# Designing a minibinder for a thaumatin-like protein

How can one small binder satisfy both charged and water-avoiding groups? This site on a thaumatin-like protein from Basidiomycota mixes acidic side chains, which are costly to bury without partners, with basic residues and nonpolar patches. All structures here are modeled, and every effect on binding is an estimate untested by experiment.

Target: MKQAFVFIAQLFLASSIAARTFTIKNNCPFTIWPAHFTNPDSPARLTSQPAGWEAQQSSQKSFQVPDGWAGRFWGRRNCDFSKPGPTSCATGGCNGGLVCDSNTGSGVPPATLAEFKLNGDGGKDYYDVSNVDGSNLPVLISNNKGCPSPSCGKDLNPGCPDDRLKVRDGNGVTIGCLSACQANLDGNHGDSANCCTGSHNTPATCPKDGVQYYNFFKGNCPDAYAYAYDESSQSALWTCNQPADYTVTFCP

Starting binder: MSNSYAERRKKILEKLKERIEEYFDESKKEGISVEEAEKDAIELYGNYPDLKYQVENIIKKIAEERK

Folding the sequences together gives this model.
């Protein structure tokens, strides 16, 4: 009874810290290297899983993510970590190599992002699938609470609309499709309607109509961010009003 | 929309600016030039997805102010 009470109290303390179960599934017909990065302003870090690992096709991993965590997941393609760093992968590489550096190891575009803010404003979870940096893999976010399950479930690589957006492997196969921002199509990342930078750094000064290829990304993936202010479409940022467990599925 | 992507970006950029200022301060203590610290900071911080150009601009502005 004493040991059961202490064990129950420790379980309640872990539950009141409100760790969530996240599952990362690789449904792709090839190996990927999932990664994560904790936002600098996150009140909690994700340490229960290395910030990058090899995931064979049809594999999955489950781990605990602390309440309040703010960060992202993505998949990396065609990796060789014999020279670890941001160029170790054809898409999505990071500082650190296999395990992304906790301070600087965010992913190199193009990479489809699954982004989270757990226990945000109003006690809600906020999450999105984002093509703001382009796309490299189809992604679905699902949950155990009946909340919205946004996706970019299409492979955007074959239909990538402009050679300047394409990232190819050594065989010439398109394995990533950059956003117009990341491809620098307007030639000035510091003051860009595509990137929403400089004179375009508010929703009013960066409307979707000024974003090249907005309709390609949004038309194929209507539930995902197509550019930096796409929450204005009310079809990019999703919420769950209950604490949830999440699954991020690559190639759903 | 206090948890909007744009608000998250602003919070992220504010925190990154603080880290980069600390990086330049530590570089100065070690006798590293502003120009070398700028190059190193771009290599360390310049690969933040969706924010890489804003982070590079922050680094360049900090370096310019310290010259």
């Amino acid at each position: 009874m004493k040991q059961a009470f202490v064990f129950i109290a420790q379980l309640f303390l872990a539950s009141s810290i409100a760790a969530r179960t996240f599952t990362i599934k690789n449904n792709c017909p090839f190996t990927i290297w999932p990664a994560h990065f904790t936002n600098p302003d996150s009140p909690a870090r994700l340490t229960s899983q290395p910030a990058g690992w090899e995931a064979q096709q049809s594999s999955q991993k489950s781990f605990q993510v602390p309440d309040g965590w703010a960060g992202r997941f993505w998949g990396r393609r065609n990796c060789d970590f014999s020279k670890p760093g941001p160029t170790s992968c054809a898409t999505g590489g990071c500082n650190g190599g296999l395990v992304c550096d906790s301070n600087t190891g965010s992913g190199v575009p193009p990479a489809t992002l699954a982004e989270f803010k757990l226990n945000g404003d109003g006690g809600k979870d906020y999450y999105d699938v984002s093509n703001v940096d382009g796309s490299n893999l189809p992604v679905l976010i699902s949950n155990n609470k009946g909340c919205p399950s946004p996706s970019c479930g299409k492979d955007l690589n074959p239909g990538c609309p402009d050679d300047r957006l394409k990232v190819r492997d050594g065989n010439g196969v398109t394995i990533g499709c950059l956003s117009a921002c990341q491809a620098n199509l307007d030639g000035n990342h510091g003051d860009s309607a595509n990137c929403c930078t400089g004179s375009h750094n508010t929703p009013a000064t960066c409307p979707k109509d000024g974003v090249q290829y907005y309709n390609f990304f949004k038309g194929n993936c209507p539930d995902a961010y197509a550019y930096a202010y796409d929450e204005s479409s009310q079809s990019a940022l999703w919420t769950c009003n209950q604490p949830a467990d999440y699954t991020v599925t690559f190639c759903p | 929309m206090s948890n909007s992507y744009a608000e998250r970006r602003k919070k992220i950029l504010e925190k990154l600016k603080e880290r980069i200022e600390e990086y330049f301060d530590e570089s100065k203590k070690e006798g590293i030039s502003v120009e070398e610290a700028e190059k190193d900071a771009i290599e360390l911080y310049g690969n933040y997805p969706d924010l890489k150009y804003q982070v590079e601009n922050i680094i360049k502005k900090i370096a310019e102010e310290r010259k």

Binder residues are identified by position, while names such as D128 always belong to the target. Each candidate is built from and compared with the incumbent, the best design so far. Its mutations carry forward only if it takes over.

## Y to R at position 5, R to L at position 19

What follows when helix 1 gains one arginine and loses another?

Prediction: Stability is essentially unchanged. Position 5 goes from packing against E115 to forming salt bridges with it and D133, while position 19 leaves P40 and the like-charged R45. The binder shifts and loses hydrogen bonds to N95 and S106, perhaps cancelling the gains.

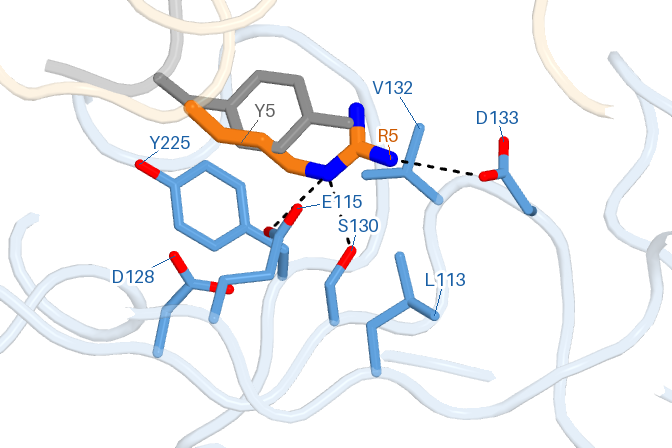
Y to R at position 5 near E115 and D133, with the old side chain gray, the new orange and target residues blue. Throughout, dashed lines are the polar contacts of just the one model drawn; the text counts only contacts that most of the models share.

## N to D at position 3, Y to F at position 48

How does adding an acid and removing a hydroxyl in the loops fare?

Prediction: The complex is about as stable. Position 3 loses D121. Position 48 gives up its R72 hydrogen bond but still touches F37, and a new salt bridge from position 50 to R72 may compensate.

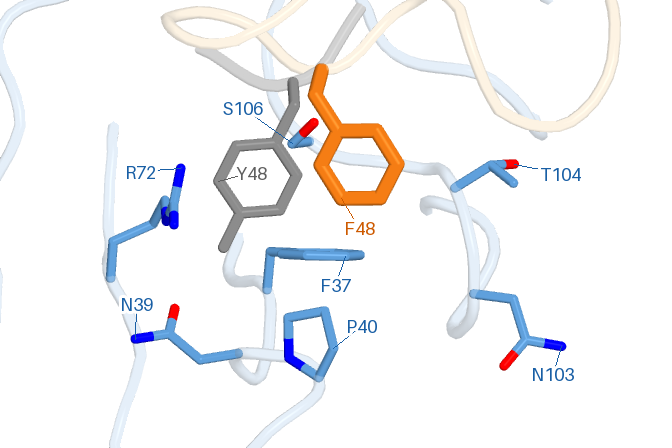
Y to F at position 48, with F37 and R72.

## R to M at position 19, E to H at position 43, Y to S at position 48

What comes of two helix mutations and a smaller loop residue?

Prediction: They destabilize the complex. Serine only grazes S106, whereas tyrosine also covers F37, P40 and R72. The missing ring is a plausible cause, although position 19 also loses P40. Position 43 stays peripheral.

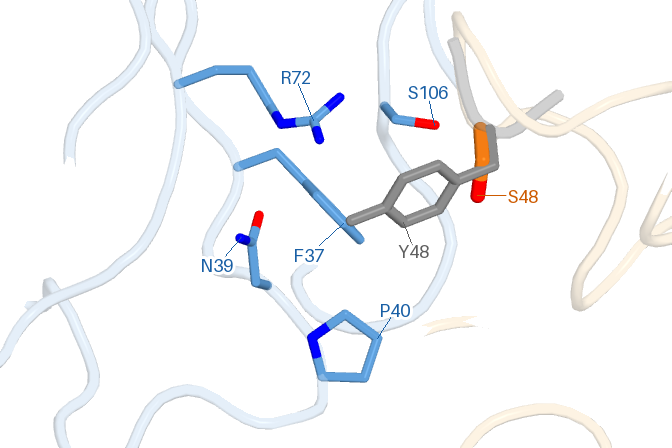
Y to S at position 48, with F37, P40 and R72.

## S to A at position 4, N to S at position 47

What if two loop residues shrink?

Prediction: The complex is destabilized. Position 4 stays marginal, while position 47 trades S106 and V108 for a hydrogen bond to N95. The binder shifts, and separating position 48 from P40 may contribute.

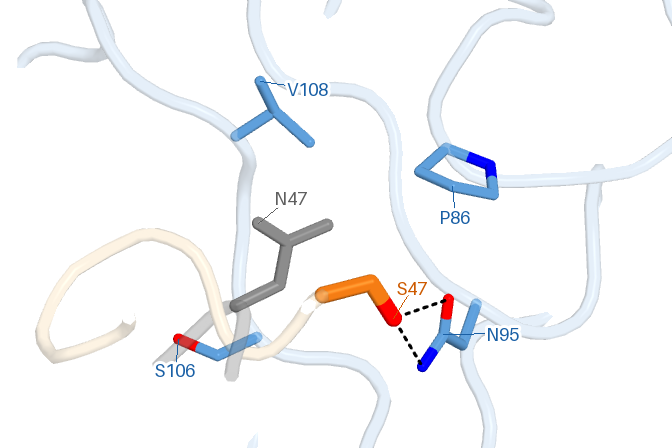
N to S at position 47, with N95 and S106.

## K to L at position 15, N to M at position 57

How do nonpolar replacements in helices 1 and 3 fare?

Prediction: This pair destabilizes the complex. Leucine keeps lysine's contacts with P40 and D41 but lacks a charge to complement that acid, a possible cost. Position 57 loses only a faint touch on G190.

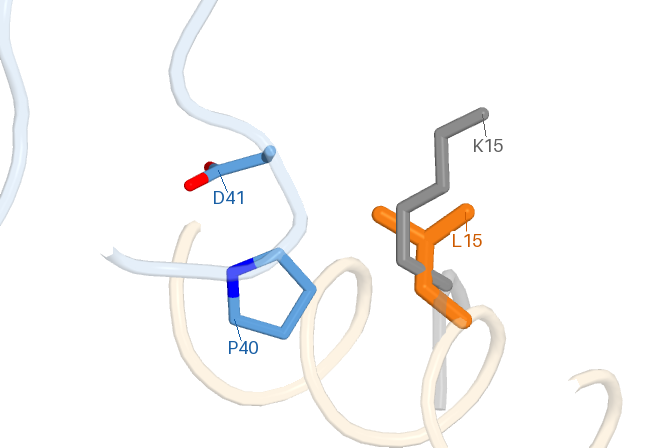
K to L at position 15, with P40 and D41.

## N to E at position 3, P to S at position 49

What do an acid and a hydroxyl bring to the loops?

Prediction: They stabilize the complex, making a new incumbent. Glutamate reaches the oppositely charged K117 and hydrogen-bonds to the D121 backbone. Serine gives up proline's L113 contact and replaces position 48 as the hydrogen-bond partner of R72. Either mutation could be responsible.

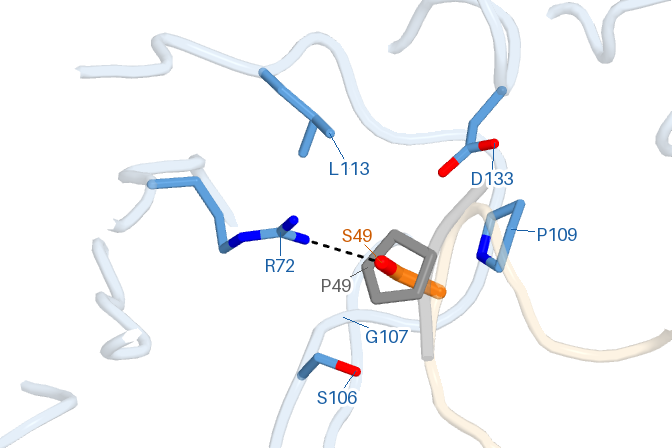
P to S at position 49, with R72 and S106.

## E to S at position 3, N to L at position 47

What if one loop residue shortens and another turns nonpolar?

Prediction: The complex is strongly destabilized. Position 3 keeps Y126 but loses K117 and D121. Position 47 loses its N95 hydrogen bond and its packing with P86 and V108. Loosening both loops probably explains the drop.

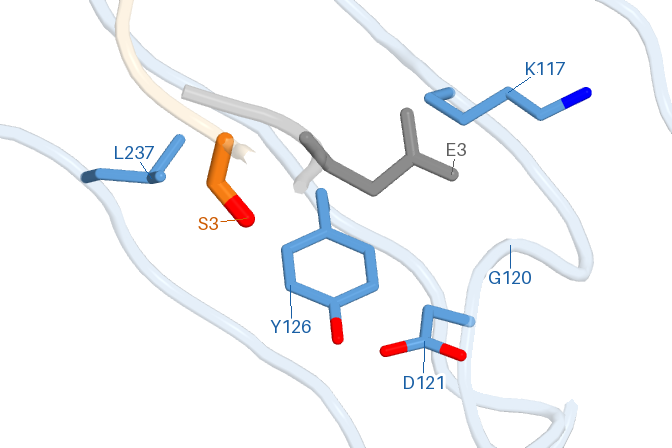
E to S at position 3, with K117, D121 and Y126.

## Y to K at position 5, K to P at position 52

How do lysine in helix 1 and proline in helix 3 fare?

Prediction: Together they stabilize the complex, and this candidate takes over. Where tyrosine merely rests against E115, lysine forms salt bridges with E115 and D128. Proline meets V132 and C181 from a previously unengaged position. Charge pairing and nonpolar packing may both help.

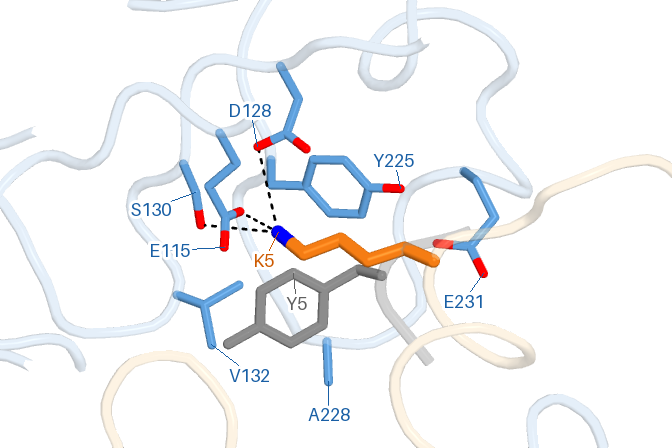
Y to K at position 5, with E115 and D128.

## D to E at position 50, Y to F at position 53

What if a loop acid lengthens and helix 3 sheds a hydroxyl?

Prediction: Stability holds level. Glutamate keeps the hydrogen bonds to S130 and D133 and adds packing against V132, perhaps offset by repulsion from D133. Phenylalanine retains C181, H189 and C195 and adds Q182.

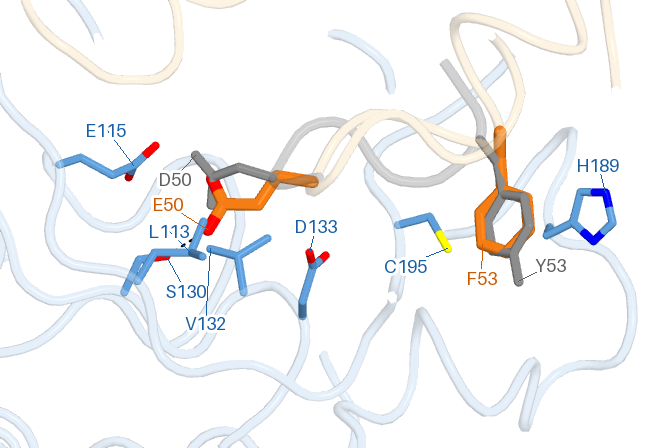
D to E at position 50 and Y to F at position 53, with D133 and H189.

## K to Q at position 5, R to E at position 8, N to H at position 57

What follows from making helix 1 less positive while altering helix 3?

Prediction: These mutations destabilize the complex. Salt bridges to E115 and D128 vanish, probably outweighing a new one between position 8 and K117. That glutamate also approaches the acidic D41, and position 57 loses its G190 hydrogen bond.

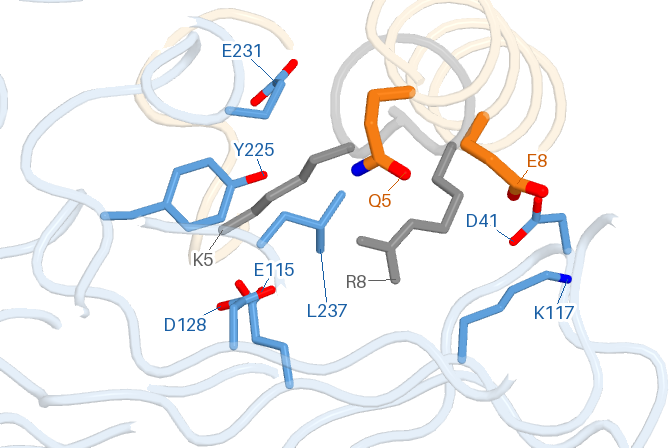
K to Q at position 5 and R to E at position 8, with E115, K117 and D128.

## K to N at position 11, I to V at position 12

Does trimming two helix 1 side chains matter?

Prediction: It destabilizes the complex. Position 11 still touches D41, and position 12 still meets N39 and P40, so their contacts offer no clear explanation. Lost charge or thinner packing may contribute.

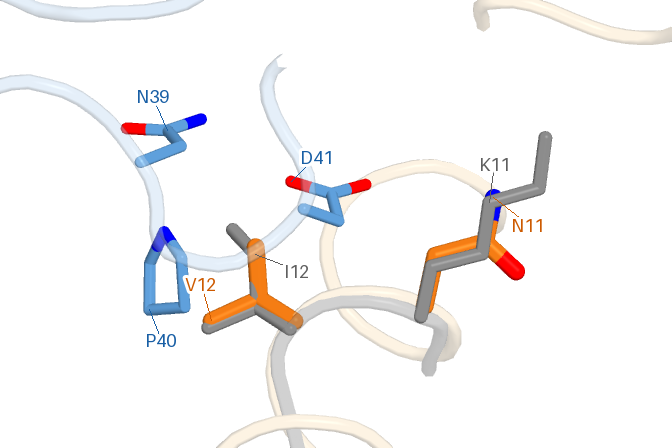
K to N at position 11 and I to V at position 12, with N39, P40 and D41.

## K to R at position 5, P to K at position 52

What happens with a different base in helix 1 and lysine restored in helix 3?

Prediction: The pair greatly destabilizes the complex. Arginine keeps E115 but loses D128 and sits near the positive R72, suggesting a poorer fit for its broader tip. Position 52 also surrenders V132 and C181, so the blame may be shared.

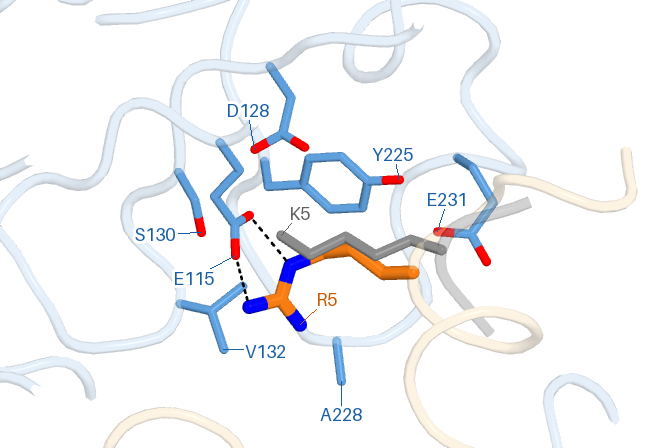
K to R at position 5, with E115 and D128.

## L to I at position 44, Y to F at position 48

How do conservative mutations in helix 2 and the following loop fare?

Prediction: They leave stability about the same. Position 44 retains T104 but loses its backbone hydrogen bond to N95. Phenylalanine covers F37, P40 and S106 as tyrosine does, suggesting the hydroxyl is dispensable.

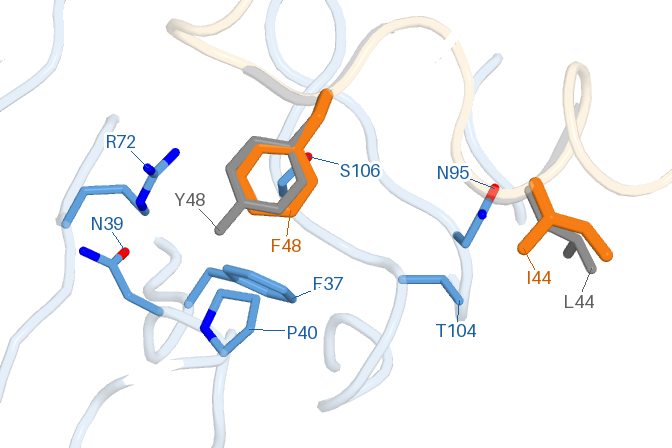
L to I at position 44 and Y to F at position 48, with F37 and T104.

## K to Q at position 11, P to A at position 52, Y to R at position 53

What if helix 1 loses a charge and helix 3 exchanges two ring-bearing residues?

Prediction: The complex is destabilized. Glutamine only brushes D41, and alanine loses V132 and C181. Arginine hydrogen-bonds to the Q182 backbone but leaves C181 and C195. Reduced packing is a plausible cause.

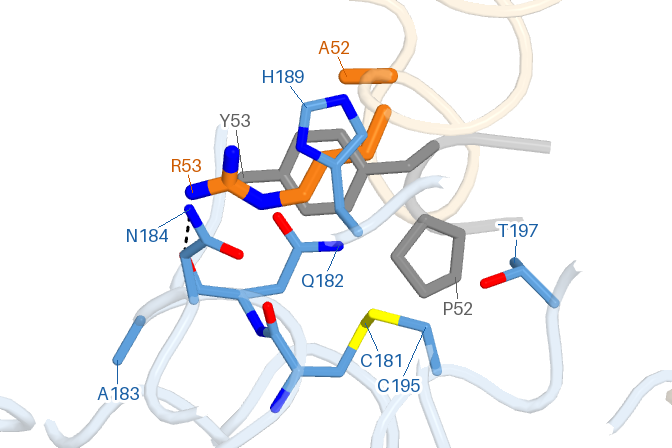
P to A at position 52 and Y to R at position 53, with C181, Q182 and C195.

## R to N at position 9, D to E at position 50, Y to F at position 53

What happens when an earlier pair returns alongside a helix 1 mutation?

Prediction: The combination stabilizes the complex and becomes the incumbent. Positions 50 and 53 again add V132 and Q182, respectively. Since that pair alone is neutral, asparagine appears decisive in this setting. The contacts do not show why: position 9 loses A228 and position 52 loses its packing, although position 4 gains a hydrogen bond to E231.

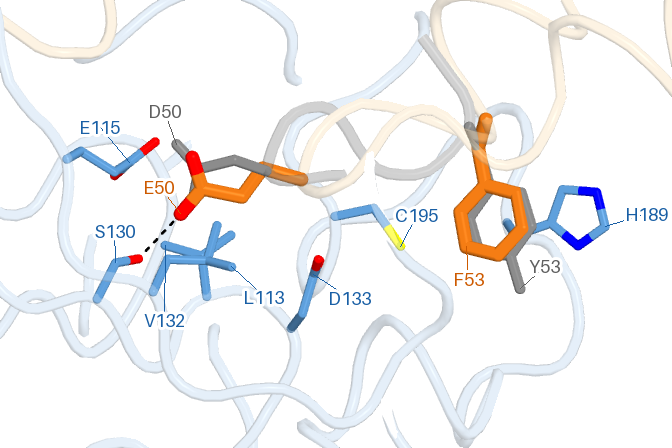
D to E at position 50 and Y to F at position 53, with V132 and H189.

## The resulting design

This last incumbent is the best overall, predicted to form a far more stable complex than the starting binder. It carries N to E at position 3, Y to K at 5, R to N at 9, P to S at 49, D to E at 50, K to P at 52 and Y to F at 53.

Final binder: MSESKAERNKKILEKLKERIEEYFDESKKEGISVEEAEKDAIELYGNYSELPFQVENIIKKIAEERK

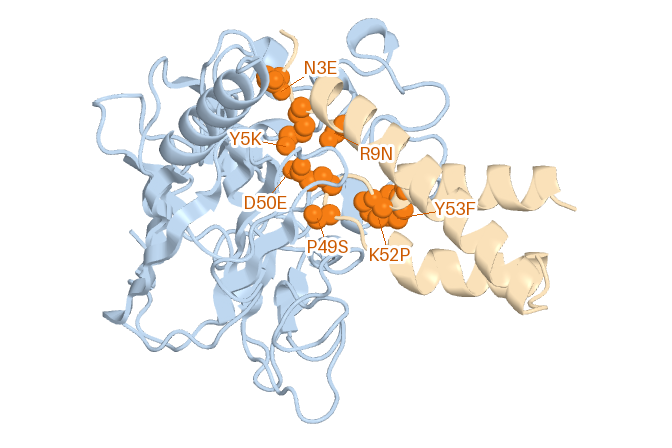
The final complex, with the target pale blue, the binder pale orange and mutated side chains as orange spheres.

## What this target wants

The predictions favor matched charges along the binder's first segment: glutamate at position 3 near K117, lysine at 5 and arginine at 8 facing the E115 and D128 patch, and lysines at 11 and 15 beside D41. Asparagine is preferred to arginine at 9, at least alongside the final residues at 50 and 53.

They also favor isoleucine at position 12 against P40, an aromatic ring at 48 over F37, and another at 53 against C181, H189 and C195. Asparagine at 47, serine at 49 and an acid at 50 supply the loop's hydrogen bonds. Proline at 52 accompanies a gain, though its contacts do not persist.

The models argue against removing the charges at positions 3, 5, 8, 11 and 15, losing either aromatic ring, or replacing the asparagine at 47 or proline at 52. Because the mutations come in groups, these individual preferences remain inferences.